The binder covers a largely helical surface of UspA, a universal stress protein from Halobacteria. Acidic side chains are scattered across this surface, among nonpolar patches and the adjoining loops. The binder is a 90-residue minibinder. All structures and binding outcomes here come from computation, not from experiment.

Target sequence: MKRALVVIDDTDKHRELFAEAVEIVRGTDAELELFSWVTPDEFESDVETLEAAEQAGGGTYSNATANDIVTNFAHEFAEAVCGSNLPQYDVSSAVTEDDAVAEHILDAARQSDCDHIFLVGRRRSPTGKVLFGDVAQEVILNFDGNVTVSMS

Starting binder: GARLSLKLRPLDDGRRYEISQRFSGDDGSSTRTYVLSADQAVDFLARLSPRMRRFFKRTGLSPEFERRLRKRRAEVAREVRRRARRRRRR

Computed backbone of the complex, before any changes:
Amino acid sequence: MKRALVVIDDTDKHRELFAEAVEIVRGTDAELELFSWVTPDEFESDVETLEAAEQAGGGTYSNATANDIVTNFAHEFAEAVCGSNLPQYDVSSAVTEDDAVAEHILDAARQSDCDHIFLVGRRRSPTGKVLFGDVAQEVILNFDGNVTVSMS
Amino acid sequence: GARLSLKLRPLDDGRRYEISQRFSGDDGSSTRTYVLSADQAVDFLARLSPRMRRFFKRTGLSPEFERRLRKRRAEVAREVRRRARRRRRR
Repeated sequence: MKRALVVIDDTDKHRELFAEAVEIVRGTDAELELFSWVTPDEFESDVETLEAAEQAGGGTYSNATANDIVTNFAHEFAEAVCGSNLPQYDVSSAVTEDDAVAEHILDAARQSDCDHIFLVGRRRSPTGKVLFGDVAQEVILNFDGNVTVSMS
Repeated sequence: GARLSLKLRPLDDGRRYEISQRFSGDDGSSTRTYVLSADQAVDFLARLSPRMRRFFKRTGLSPEFERRLRKRRAEVAREVRRRARRRRRR
């Protein structure tokens, strides 16, 4: 392991996976990248809420970018889970729908020369079969490296 | 890299609330502030996604404010569900 990408989100399973990935990264002196994402609808709703509050408060024009908001979540997430014991890390972020997030994960890992991806997979099946979610399956099939999937 | 810090704190014994946004980057930092009434502050926090709401650093908020926030979040969640149902019928 030379460089690992960890997909993060605001769930207990993602927090557990991130903590495990950090332990491995520290033990192997690997580099770390966090991947954070949000859907366009969620992003637009948060931006509209922030803008409405600014207008109500008599504020001035805001120029915050989507990436700054999504990137800030990654920094706060990392600090909350691991505190000051974090290795150095980079952040990649995207505004994307669920059916395109795997492509963004793969692009981020390739651009940064990651050889390992950590992500949470969802059990899906009304039939009771244990299946990876579409995102995890697409990453496994298309990534030239190791993939660790933690099932929720 | 760039960082965004969000804070909310009470003014005038909880009559108003200050929102602070700080952007920090390679070129230095800037801070923007604006002020909401108590009702506006509760509604603002209640409408943010859970992800955004948790990363607003909040100082000196009263138990009464937190109770009002919980109540408003439940109301907003019901509003969002009603709108989603109406969109599906259209």

At the start, the binder's Tyr34, Leu36 and Phe44 cover the target helix running from Thr49 to Gly57. The binder's second helix places Arg51 and Arg54 against the target's Asp9 and Asp10, with its own Met52 and Phe55 in contact nearby.

Trial 1 makes L4Q+Y34L, and predicted affinity stays about the same. Binder residue 4, in the first strand, still rests on the target's Asn72 but loses its backbone hydrogen bond there. In the third strand, Leu34 keeps the tyrosine's contacts with target Ala53 and Glu54 and trades Gly57 for Tyr61. Neither change is kept.

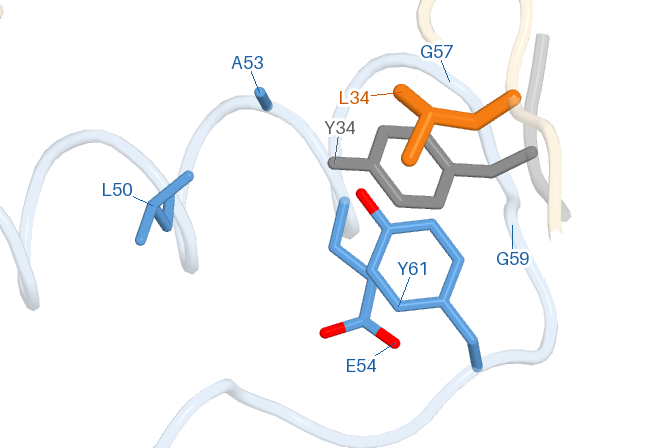
Y34L near target Ala53, Glu54, Gly57 and Tyr61, with the old side chain gray, the new one orange and target residues blue. Each close-up shows one of several predicted models, with close polar atoms joined by dashes; the text counts only contacts that most of the models share.

Trial 2, R32N+R51Q, is predicted to bind worse. Arg32, in the binder's third strand, had a salt bridge to target Glu54, while binder Arg51 paired with target Asp9 and hydrogen-bonded to the backbone of Trp37. Neutral amides cannot form salt bridges, which may explain the result, but the new complex is too uncertain to inspect.

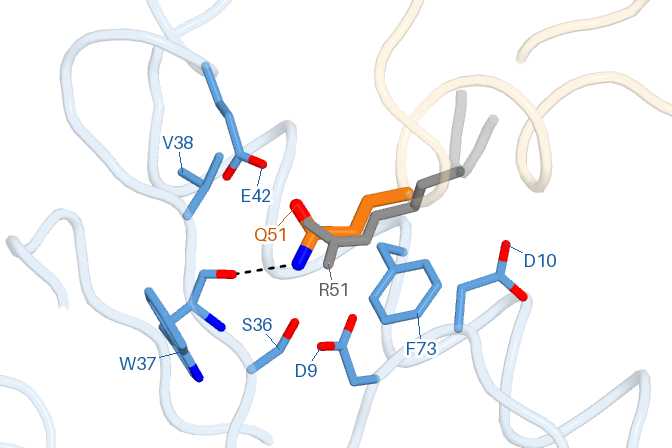
R51Q with target Asp9, Trp37 and Phe73.

With R32D+R51K in trial 3, predicted affinity increases. Binder Lys51 preserves the arginine's contacts with target Asp9, Trp37 and Phe73, while Asp32 gives up the bridge to target Glu54 and only grazes Thr60. Elsewhere, binder Gln21 gains a hydrogen bond to target Ser62. Read alongside trial 2, this suggests that positive charge matters more at position 51 than at 32, though neither change is tested alone. Both are carried forward.

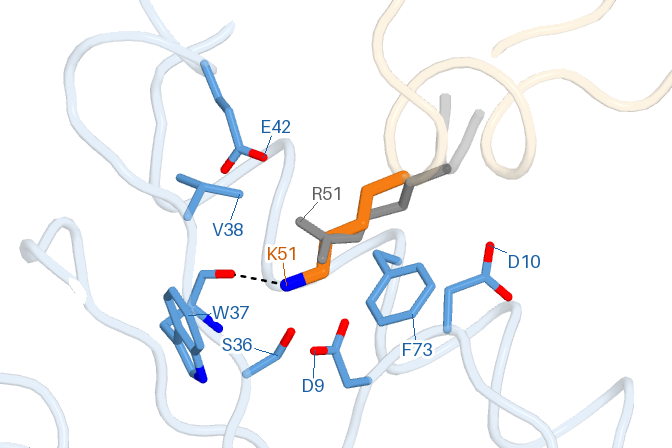
R51K beside target Asp9, Asp10, Trp37 and Phe73.

In trial 4, A2Q leaves predicted binding essentially unchanged. This binder loop residue skims target Thr71 as alanine and His75 as glutamine, so the longer side chain seems to find little to hold. Alanine stays.

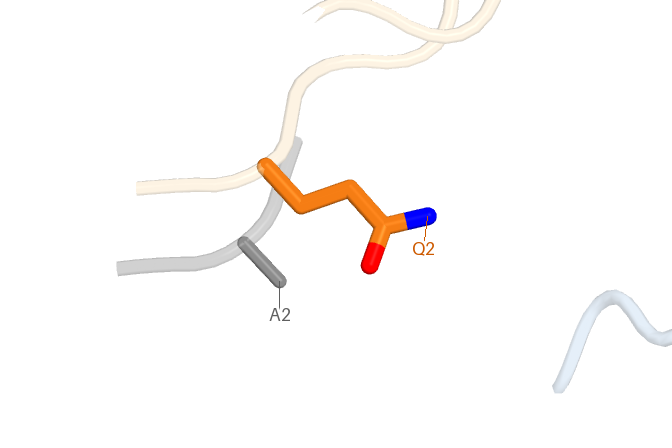
A2Q, with no target residue near enough to draw.

F55Y, in trial 5, is predicted to boost binding greatly. In the best design so far, binder Phe55 lies against target Asn72 and Glu76. The tyrosine instead sits among target Asp10, Phe73, Glu76, Phe77 and Ala80 and hydrogen-bonds to Arg15. Its hydroxyl probably anchors the ring in a site that offers both aromatic neighbors and a polar partner. The change is kept.

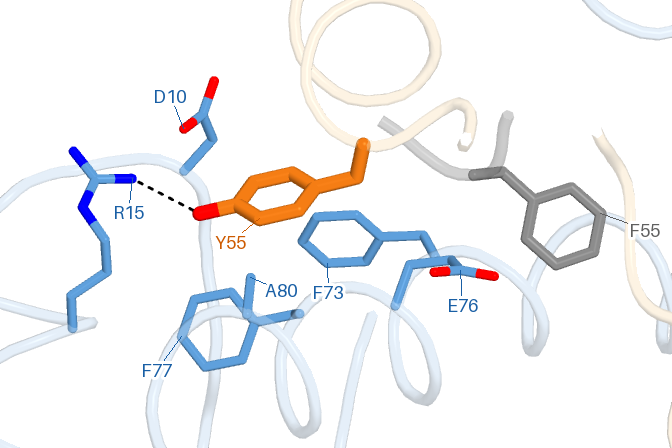
F55Y among target Asp10, Arg15, Phe73, Glu76, Phe77 and Ala80, with the old binder laid onto the new pose.

Trial 6 introduces F56N, and the design is expected to be a much weaker binder. Phe56, in a binder loop, only brushes target Leu50, and asparagine makes no lasting contact. The hydrogen bonds from binder Gln21 and Tyr34 to target Ser62 and Glu54 also vanish. The direct contacts explain little, so the ring may instead support the binder's own shape.

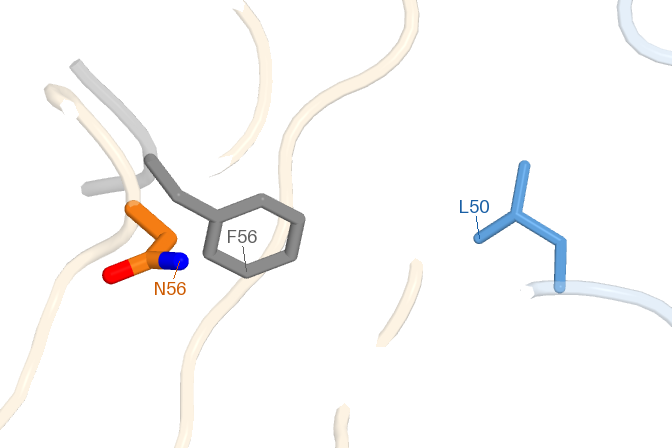
F56N near target Leu50.

Predicted affinity decreases sharply with Y34W+R54Q in trial 7. Binder Trp34 spreads over target Glu54, Gly57, Gly59 and Tyr61 but lacks the tyrosine's hydrogen bond to Glu54. Binder Gln54 leans on target Phe73 in place of the arginine's salt bridge to Asp10, and neighboring Tyr55 loses its bond to target Arg15. These polar losses plausibly outweigh the wider coverage, but either change could be responsible.

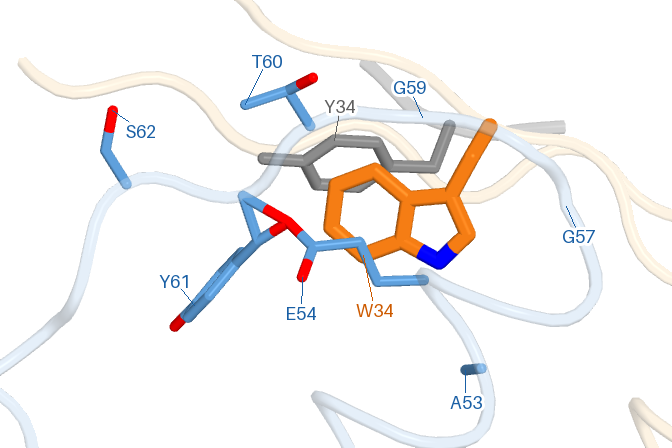
Y34W with target Glu54, Gly57, Gly59 and Tyr61.

Trial 8 tests F44M, which is predicted to diminish binding. From the binder's first helix, Phe44 covers target Thr49, Leu50 and Ala53, whereas methionine holds only Ala53. A broad, rigid ring appears to suit this helix face better than a flexible chain.

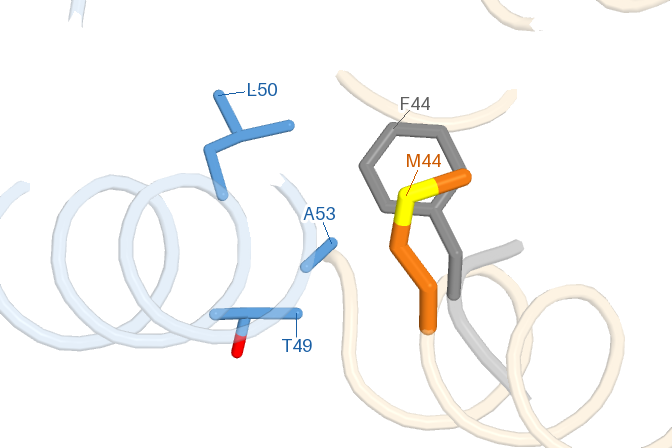
F44M against target Thr49, Leu50 and Ala53.

R3N+F44N, in trial 9, is predicted to bind far worse. In the binder's first strand, Asn3 hydrogen-bonds to target His75, on which the arginine had rested. Binder Asn44 bonds to the backbone of target Thr49 but abandons the ring's nonpolar contacts. Given trial 8, losing that cover is the likelier cause, and the new hydrogen bonds do not appear to compensate.

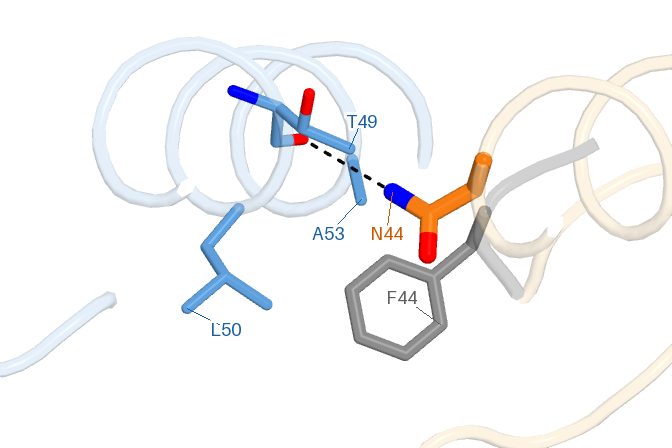
F44N facing target Thr49, Leu50 and Ala53.

Trial 10 makes V35Q, and predicted affinity decreases. Either side chain at this third-strand position makes only glancing contact with target Ala56 and Gly57, so local contacts do not explain the result. Valine favors strands, and replacing it may unsettle the binder's sheet, where Gln21 and Tyr34 lose their hydrogen bonds to the target.

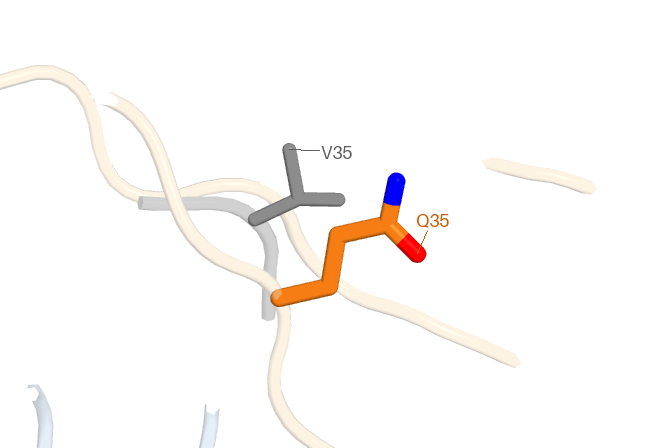
V35Q, with no target residue within drawing distance.

A much weaker binder is expected from L6I+R54E in trial 11. Binder residue 6, in the first strand, hardly reaches the target before or after. At binder position 54, glutamate puts a negative charge against target Asp10, where arginine had formed a salt bridge. That reversal is the more obvious suspect, although the isoleucine may contribute.

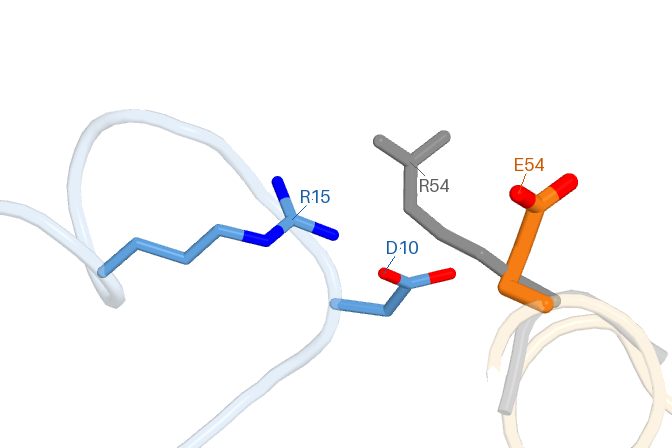
R54E beside target Asp10 and Arg15.

In trial 12, M52Y is predicted to diminish binding severely. Binder Met52 fits against target Asp46 and Ile69, and with tyrosine no reliable arrangement of the complex emerges. The space may accept a slender, flexible chain but not a bulky ring.

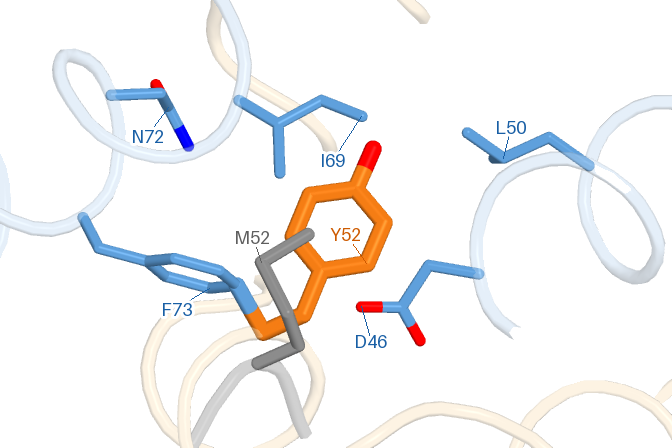
M52Y among target Asp46, Leu50, Ile69 and Phe73.

Trial 13 combines Q21E+L48Y and is predicted to bind much worse. Beforehand, Gln21 in the binder's second strand bonds to target Ser62, and binder loop residue Leu48 rests on target Thr49. The variant cannot be placed with confidence. Glutamate might be repelled by target Glu54, and tyrosine might crowd the loop.

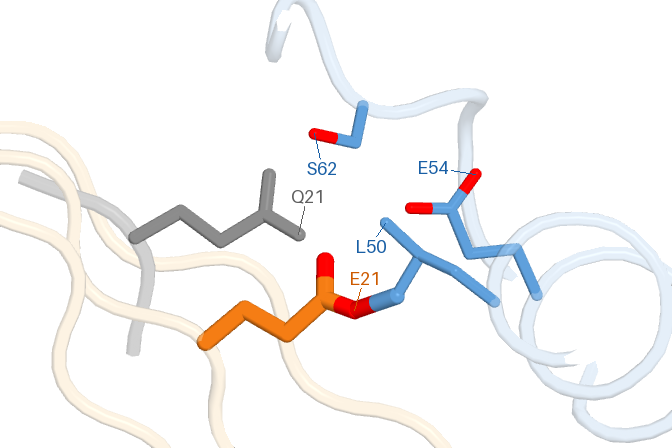
Q21E near target Leu50, Glu54 and Ser62.

With L48Y+K51H in trial 14, predicted affinity decreases steeply. Again the new contacts are too uncertain to read. Histidine is shorter than lysine and mostly neutral, so it would struggle to keep the salt bridge to target Asp9. Yet L48Y is shared with trial 13 and could account for both results.

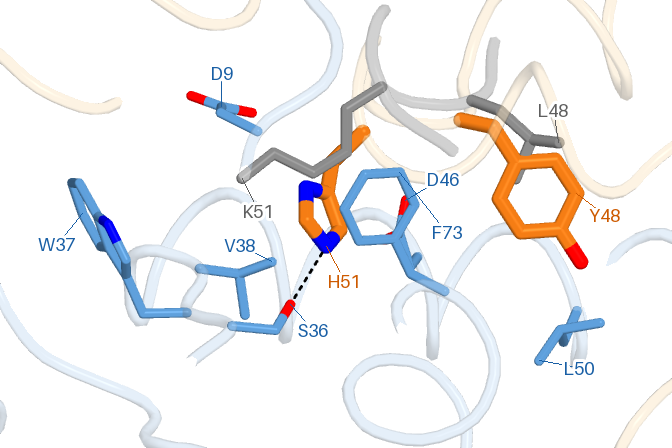
L48Y+K51H with target Asp9, Trp37, Asp46, Leu50 and Phe73.

Trial 15, K51R+R54L, is expected to give a far weaker binder. Binder Arg51 keeps the bridge to target Asp9 and adds one to Glu42. Binder Leu54, however, settles on target Phe73 and cannot pair with Asp10. Like trials 7 and 11, this points to the salt bridge from position 54, though each of these trials includes another change.

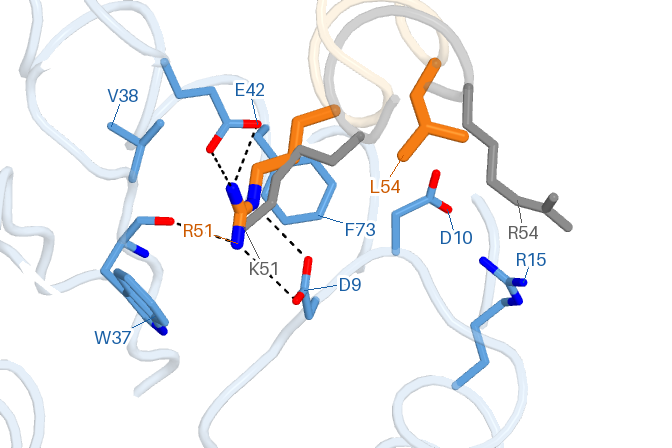
K51R+R54L near target Asp9, Asp10, Glu42 and Phe73.

Trial 16 brings R3Y+F44L, and the design is predicted to bind worse. Binder Tyr3 keeps the contact with target His75 and adds Asn72. Binder Leu44 touches the same target residues as phenylalanine did, while binder Tyr34 and Met52 lose some contacts. The cause is unclear, but the result fits a preference for a ring at position 44.

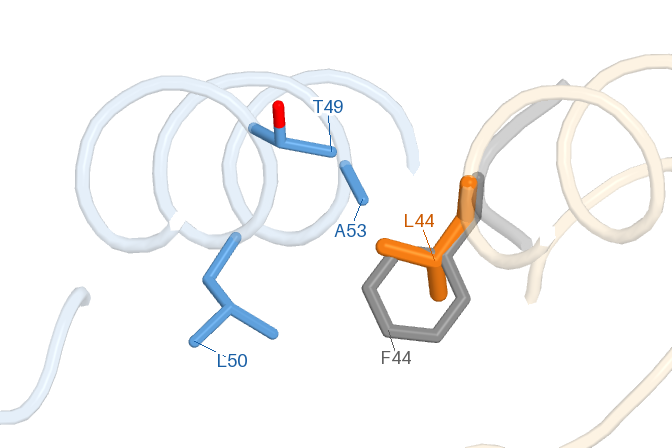
F44L over target Thr49, Leu50 and Ala53.

Trial 17 makes Q21K+Y34F, which is predicted to bind better. Binder Lys21 retains the hydrogen bond to target Ser62 and adds a salt bridge to Glu54. Binder Phe34 has no hydroxyl to offer that glutamate, but lies on target Ala53, Glu54 and Gly57. The lysine seems to take over the polar role while the ring covers the helix, although their effects cannot be separated. Both changes are kept.

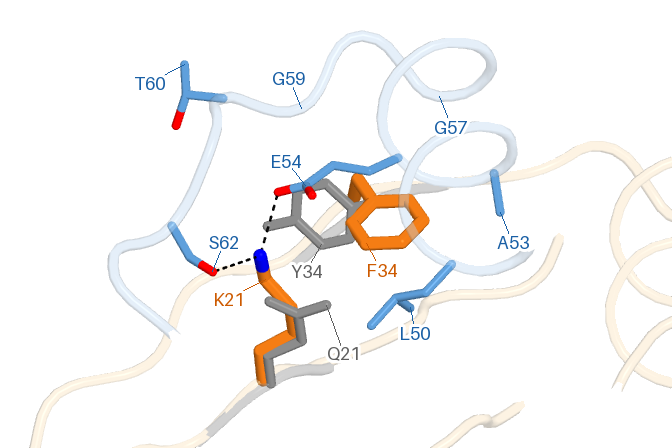
Q21K+Y34F with target Ala53, Glu54, Gly57 and Ser62.

The best design overall carries Q21K+R32D+Y34F+R51K+F55Y. It is predicted to bind far better than the starting binder, and its interface is modelled with confidence.

Final binder: GARLSLKLRPLDDGRRYEISKRFSGDDGSSTDTFVLSADQAVDFLARLSPKMRRYFKRTGLSPEFERRLRKRRAEVAREVRRRARRRRRR

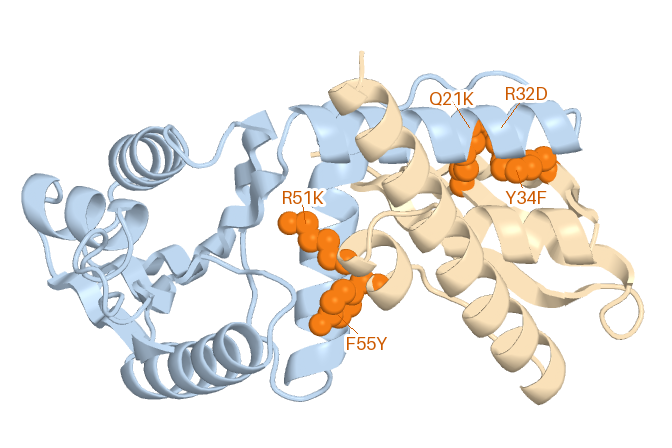
The whole final complex, with the target pale blue, the binder pale orange and the side chains that differ from the start as orange spheres.

The predictions favor a binder that meets this target's acidic residues with well-placed positive charges: binder Lys51 at target Asp9, binder Arg54 at target Asp10, and binder Lys21 at target Glu54. Placement appears to count for more than total charge, since position 32 can give up its arginine. The clearest single gain is tyrosine at binder position 55, which combines aromatic contact with a hydrogen bond to target Arg15.

Along the target helix from Asp46 to Gly57, the predictions favor nonpolar cover, with phenylalanine at binder positions 34 and 44, leucine at 48 and methionine at 52. They also favor keeping the binder's Val35 and Phe56, despite their slight contact with the target. They argue against tyrosine at 52 and against losing the ring at 44. On the less certain evidence of paired changes, they also disfavor tyrosine at 48, an acid at 21, and the loss of positive charge at 51 or 54.